Scientist: The site on this archaeal HTH DtxR-type domain-containing protein is largely hydrophobic helix surface with polar groups mixed in. How does a 65-residue minibinder cover it without crowding it or burying an unpaired charge?

The target: MRKAKDYLLTIYTLQRKYKVARVRDVANYLGLTKAAVTITVKGLVRRGLVKHERYSYIELTPQGESLAVPLYTSAQRLAAIFRELGMSSAIARSTAEYIVVSAPGNVLSQFLTALEAFKKGG

The starting binder: SQKEIYLAFIRFKIAEREGILREIQEQRREAKGKDKEKEKRLKKMEKRAKLLLELLHNAENIIAN

Folding the sequences together gives this model.
Amino acid sequence: MRKAKDYLLTIYTLQRKYKVARVRDVANYLGLTKAAVTITVKGLVRRGLVKHERYSYIELTPQGESLAVPLYTSAQRLAAIFRELGMSSAIARSTAEYIVVSAPGNVLSQFLTALEAFKKGG
Amino acid sequence: SQKEIYLAFIRFKIAEREGILREIQEQRREAKGKDKEKEKRLKKMEKRAKLLLELLHNAENIIAN
């Protein structure tokens, strides 16, 4: 489950930043080979989370997007807090992303509640 | 490992923020009964520092487990 979350988050992030997500870009972002990314993306296609044809970009399906958007939003908010604490932008981003994709669903929900409480208390 | 790197950053920030909380608590103690406006500000800062530590501890638990 964490692997799929990591990929969906990365694909959405690349689309937001560059308008498109290519296998090469995902591989570079995650520190993986293009072959490894292709294998995982095929699995995500079979699960109905992405669409990918050989000559085109990776696209999130509505189901894939519904999973990716909360991860992206949570990671952005957490990274902003880490930057306020003095972490570099790169470390803040990678640490926040790791936390968000690593949490089991019920733990993530509780974490987001704590994050919202911190934001409101500020 | 990548996990251990992230854990080290979070734990460092926890220790740093625990120190800041202790400083706020000491200043609040010193202001008690002497400066109501300062005491009110410090109580708000203490609440915020505790919420931040709760968030960092939750993050630590996610990374560690």

Colleague: Its first two helices meet that surface. Every structure and outcome here is computed, not measured. Each round is compared with the parent, the best design so far.

Scientist: Binder L55, on helix 2, touches target I81, F111, A114 and L115. How should L55->Y rank against the parent?

Colleague: Far below it, with no reliable pose predicted. Tyrosine is probably too bulky or polar for that hydrophobic spot.

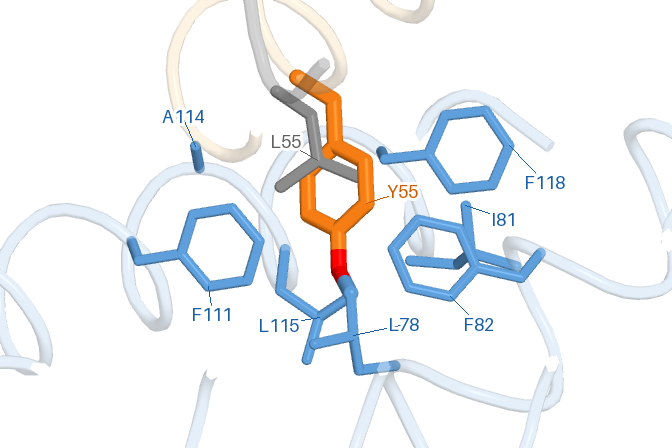
L55->Y near target I81, F111 and L115, with the old side chain gray, the new one orange and target residues blue. These views use one predicted model apiece and draw its polar contacts as dashes; only those that persist from model to model count as bonds in the text.

Scientist: Binder K13, on helix 1, hydrogen-bonds to target L85's backbone and touches M87; binder L51 grazes target A117 and F118. Is K13->E + L51->F better or worse?

Colleague: Far worse in prediction, with no trustworthy pose. Glutamate cannot donate lysine's hydrogen bond, though the larger ring could also be responsible.

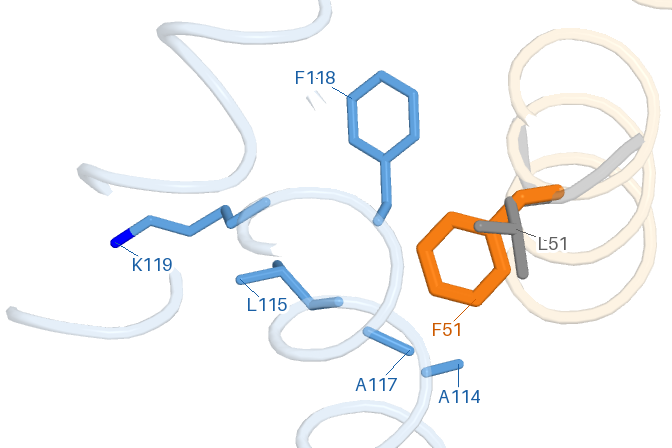
L51->F near target A117 and F118, with the variant laid onto the parent's pose.

Scientist: Binder Y6 lies against target S94, T95 and Y98, while binder E54 has no steady contact. Would Y6->W + E54->A outcompete the parent?

Colleague: Yes, it is predicted to, and becomes the parent. W6 keeps those neighbors and hydrogen-bonds to T95, while A54 makes no steady contact. The indole may help, but alanine also favors helices, so credit is uncertain.

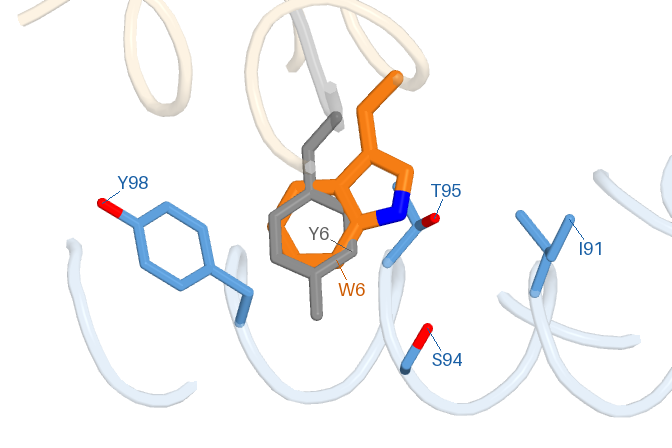
Y6->W beside target S94, T95 and Y98.

Scientist: Binder R17 brushes target L85, and binder A59 brushes target I99 and F111. Would ordering R17->S + A59->I give me a better binder?

Colleague: No, a far worse one by prediction, without a dependable pose. Position 59 may lack room for isoleucine, or serine may weaken helix 1.

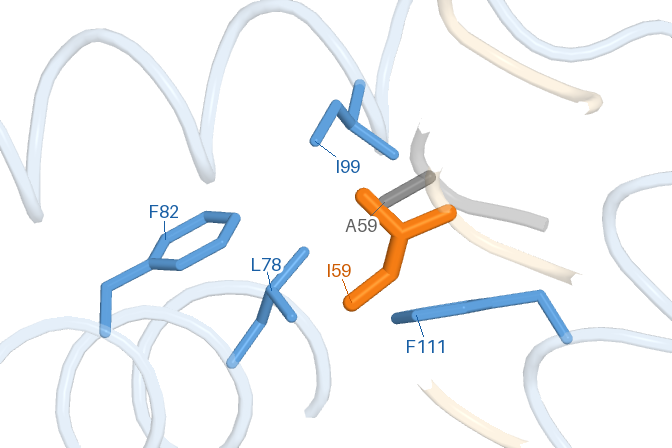
A59->I near target F82, I99 and F111.

Scientist: Binder R48 touches target F118 and G122. Would you keep or drop R48->H + A59->F, with another substitution at that alanine?

Colleague: Drop it; predicted binding suffers greatly and the pose is uncertain. Both enlargements of A59 fare badly, suggesting tight space, though neither comes alone.

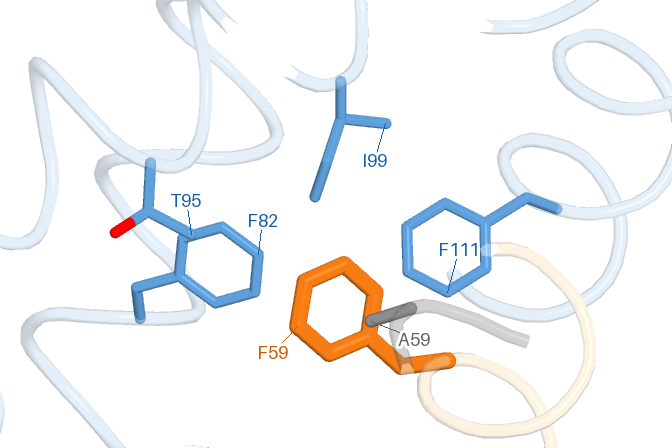
A59->F near target F82, I99 and F111.

Scientist: Binder L51 now rests on target A117 and F118, and binder I63 on target I99. Would L51->R + I63->V bind less well?

Colleague: Yes, less well in the model. R51 keeps A117 but loses F118, while V63 touches Y98 and I99. Losing leucine's cover over the aromatic ring is a plausible cause.

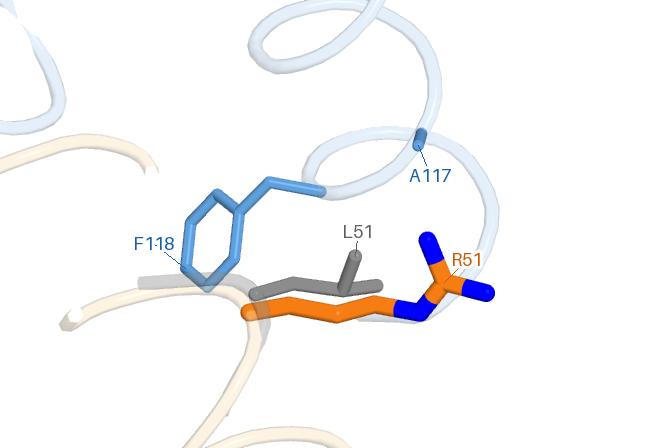
L51->R beside target A117 and F118.

Scientist: Binder L55 meets target F111 and L115, and binder N58 also meets F111. Where does L55->Y + N58->Y rank?

Colleague: Far below the parent, with no convincing pose computed. L55->Y is damaging alone, so this says little about position 58.

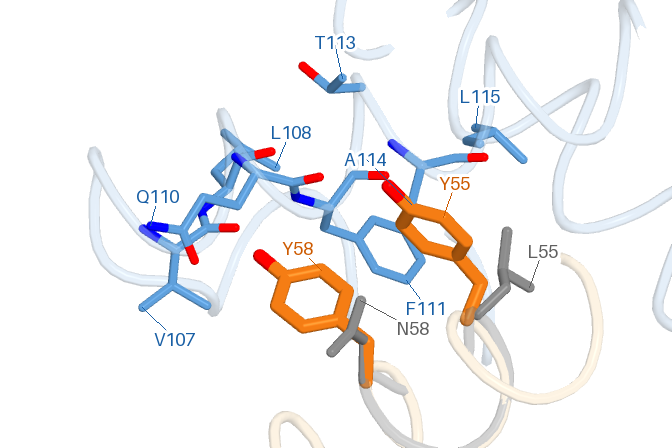
L55->Y + N58->Y near target F111, A114 and L115, with the variant laid onto the parent's pose.

Scientist: Does N58->W alone, replacing that contact with target F111, leave binding better or worse?

Colleague: Far better in prediction, making this the parent. The pose shifts, and W58 reaches target I99, A103, V107, L108 and F111. The broad indole probably fills a hydrophobic patch that asparagine leaves mostly uncovered.

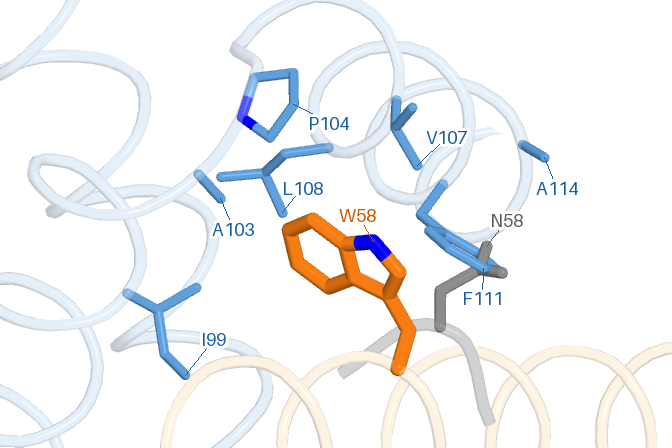
N58->W among target I99, A103, V107, L108 and F111.

Scientist: Binder R48 now forms a salt bridge with target E84 and leans on F118. Would R48->K outcompete the parent?

Colleague: Plausibly not; they are modelled as evenly matched, so the parent stays. K48 keeps F118 without the salt bridge, suggesting that the bridge adds little.

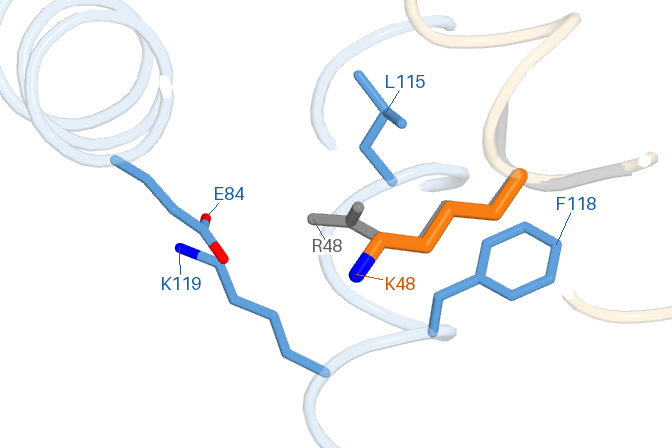
R48->K near target E84 and F118.

Scientist: Binder W6 hydrogen-bonds to target S94 and T95, and W58 covers the patch around target V107. Would ordering W6->Y + W58->N get me a better binder?

Colleague: No, the prediction is far worse. Y6 keeps its neighbors without the hydrogen bonds, and N58 holds only F111. Undoing the gain at 58 probably explains much of it.

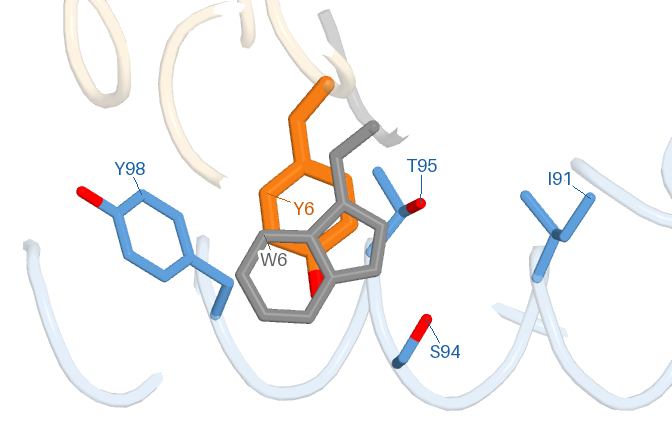
W6->Y beside target S94, T95 and Y98.

Scientist: Binder F9 touches target I91; binder K44 touches target F118 and hydrogen-bonds to G121's backbone. Keep or drop F9->E + K44->R?

Colleague: Keep it as the parent; predicted binding improves. E9 touches M87 and I91, R44 retains F118 without the hydrogen bond, and binder K13 gains target G86 and M87. These contacts don't clearly explain the gain or single out either substitution.

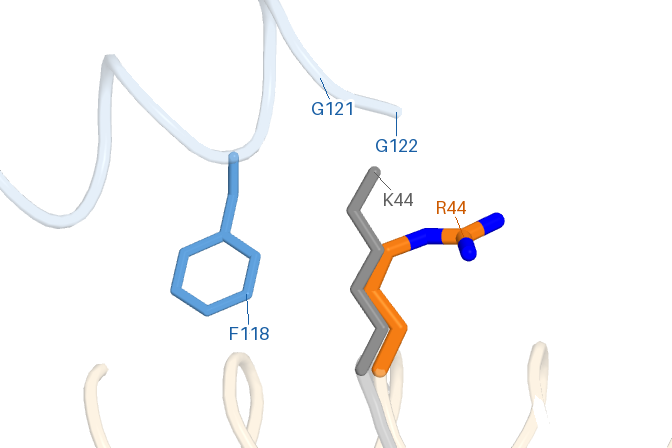
K44->R near target F118, G121 and G122.

Scientist: Binder K47 lies on target F118, and L55 now contacts target L78 and F111. Would K47->V + L55->V bind less well?

Colleague: Yes, far less well, as modelled. V47 keeps F118, but V55 loses L78, and binder R44 leaves F118. Valine may be too short at 55, and it also favors helices less than either residue it replaces.

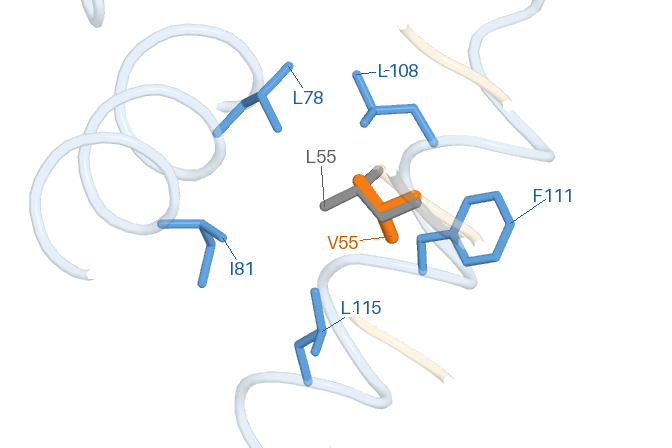
L55->V near target L78 and F111.

Scientist: Binder I10 sits against target F82 and T95. How does I10->R rank?

Colleague: Far below the parent, and the prediction finds no secure pose. Arginine likely forces a long, charged side chain into a mostly nonpolar space.

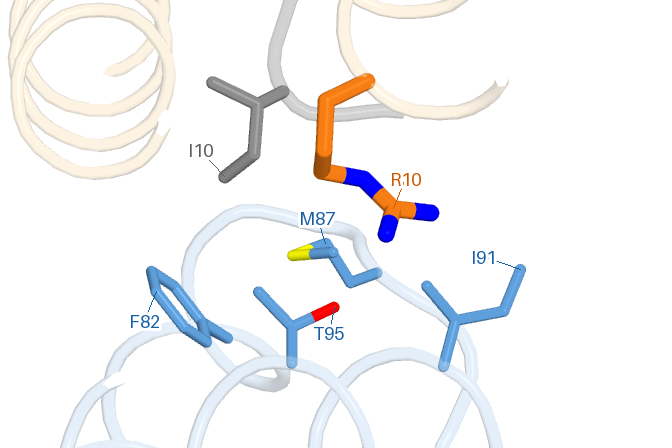
I10->R near target F82, M87 and T95.

Scientist: Binder R44 contacts target F118, and binder I62 contacts target A103. Tell me whether R44->S + I62->V is better or worse.

Colleague: Neither; computed binding is about equal, and the parent stays. S44 hydrogen-bonds to G122's backbone, and V62 touches I99, S102 and A103. Both positions seem to accept smaller residues, unless the effects cancel.

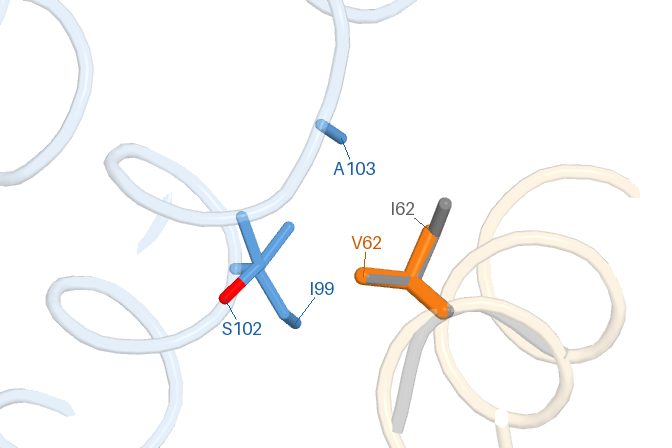
I62->V beside target I99, S102 and A103.

Scientist: Binder R48 pairs with target E84 and touches F118, while I63 rests on target Y98 and I99. Would R48->Q + I63->F outcompete the parent?

Colleague: No, it is predicted to lose heavily, with no settled pose. Phenylalanine may crowd position 63, though the lost charge at 48 could matter too.

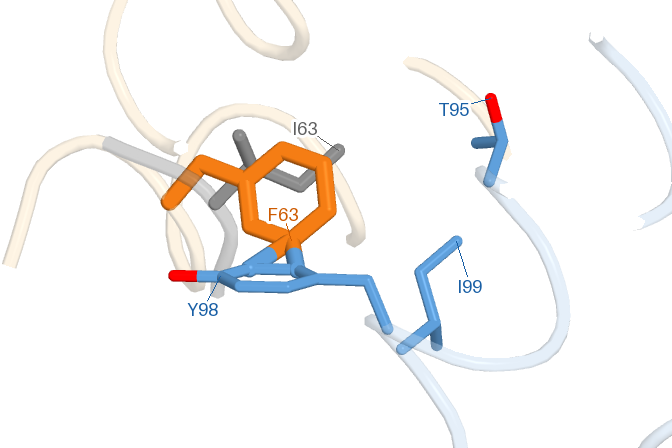
I63->F near target T95, Y98 and I99.

Scientist: Binder W6 hydrogen-bonds to target S94 and touches T95 and Y98; binder R17 touches target L85. Would ordering W6->Q + R17->Q give me something better?

Colleague: No, a predicted equivalent, so the parent stands. Q6 hydrogen-bonds to S94's side chain and backbone and touches T95, while Q17 keeps L85. Binder W6's contact with Y98 goes, as does K3's, so polar bonding may make up for lost aromatic contact.

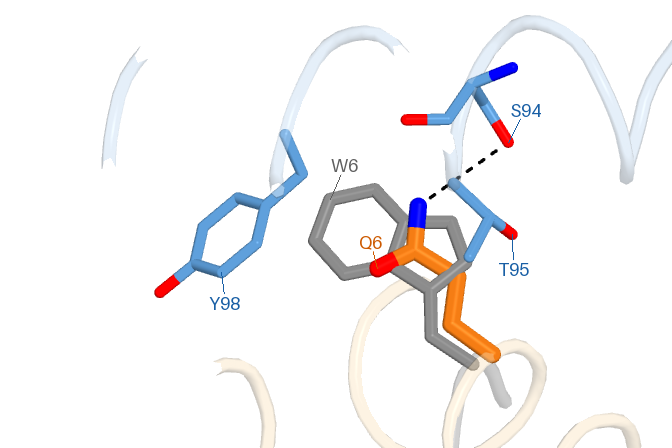
W6->Q beside target S94, T95 and Y98.

Scientist: In this parent, binder W6 bonds to target S94, and W58 spans target I99, A103, V107, L108 and F111. Keep or drop W6->Y + W58->N here?

Colleague: Drop it; predicted binding again falls sharply. Y6 lacks the hydrogen bond and N58 retains only F111. Since position 6 can apparently do without tryptophan, 58 is the likelier cause.

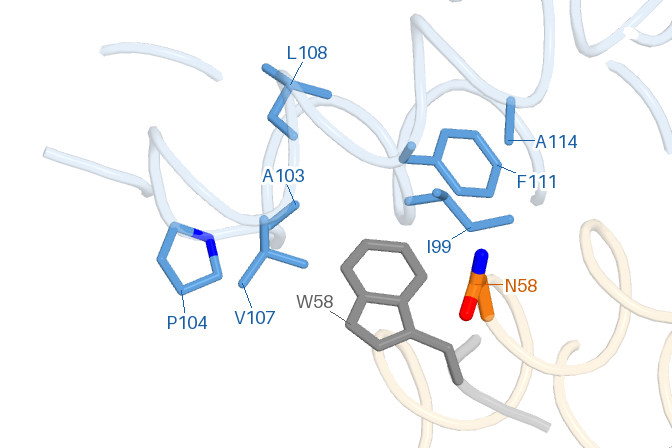
W58->N among target I99, V107, L108 and F111.

Scientist: Would I63->H, replacing the binder isoleucine against target Y98 and I99, bind less well?

Colleague: Yes, far less well in prediction. H63 hydrogen-bonds to T95 and keeps Y98 but loses I99, and binder K3 and W6 lose their hydrogen bonds. A polar ring seems a poor replacement for aliphatic packing here.

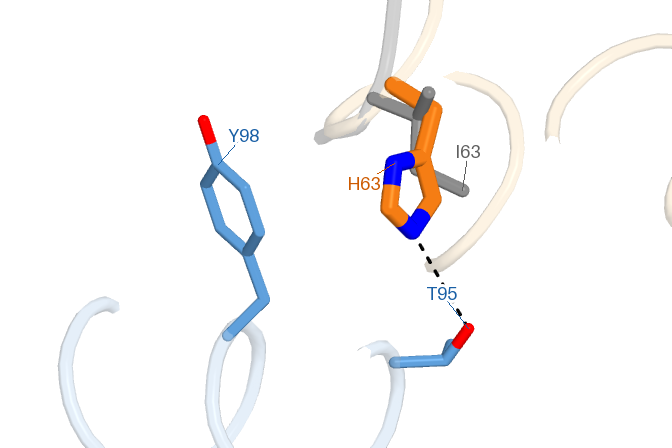
I63->H near target T95 and Y98, with the old binder laid onto the new pose.

Scientist: Which design comes out best overall?

Colleague: The one carrying Y6->W + F9->E + K44->R + E54->A + N58->W. It has a confidently modelled interface and is predicted to bind far better than the start.

Its sequence: SQKEIWLAEIRFKIAEREGILREIQEQRREAKGKDKEKEKRLKRMEKRAKLLLALLHWAENIIAN

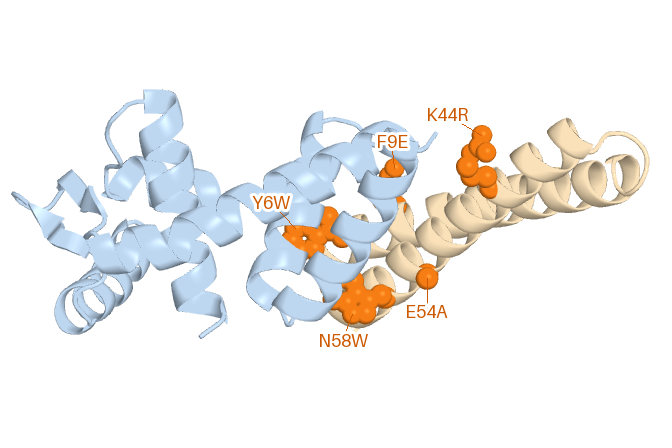
The final complex, with the target pale blue, the binder pale orange and side chains that differ from the start as orange spheres.

Scientist: So what does this target want from a binder?

Colleague: The predictions favor a hydrophobic core with fitted side chains. Binder W58, over target I99, A103, V107, L108 and F111, is the clearest gain. They also favor binder I10 against target F82, L55 against L78 and F111, and I63 against Y98 and I99. With less certainty, since the evidence comes from paired substitutions, they favor leucine at 51, a small residue at 59 and lysine at 13 to bond with target L85's backbone.

Other positions look more forgiving: 6 takes tryptophan or glutamine bonding to target S94, 48 takes arginine or lysine, and 17, 44 and 62 accept some shortening. The predictions argue against arginine at 10, tyrosine at 55 and histidine at 63, and more tentatively against valine at 55 or added bulk at 59 and 63.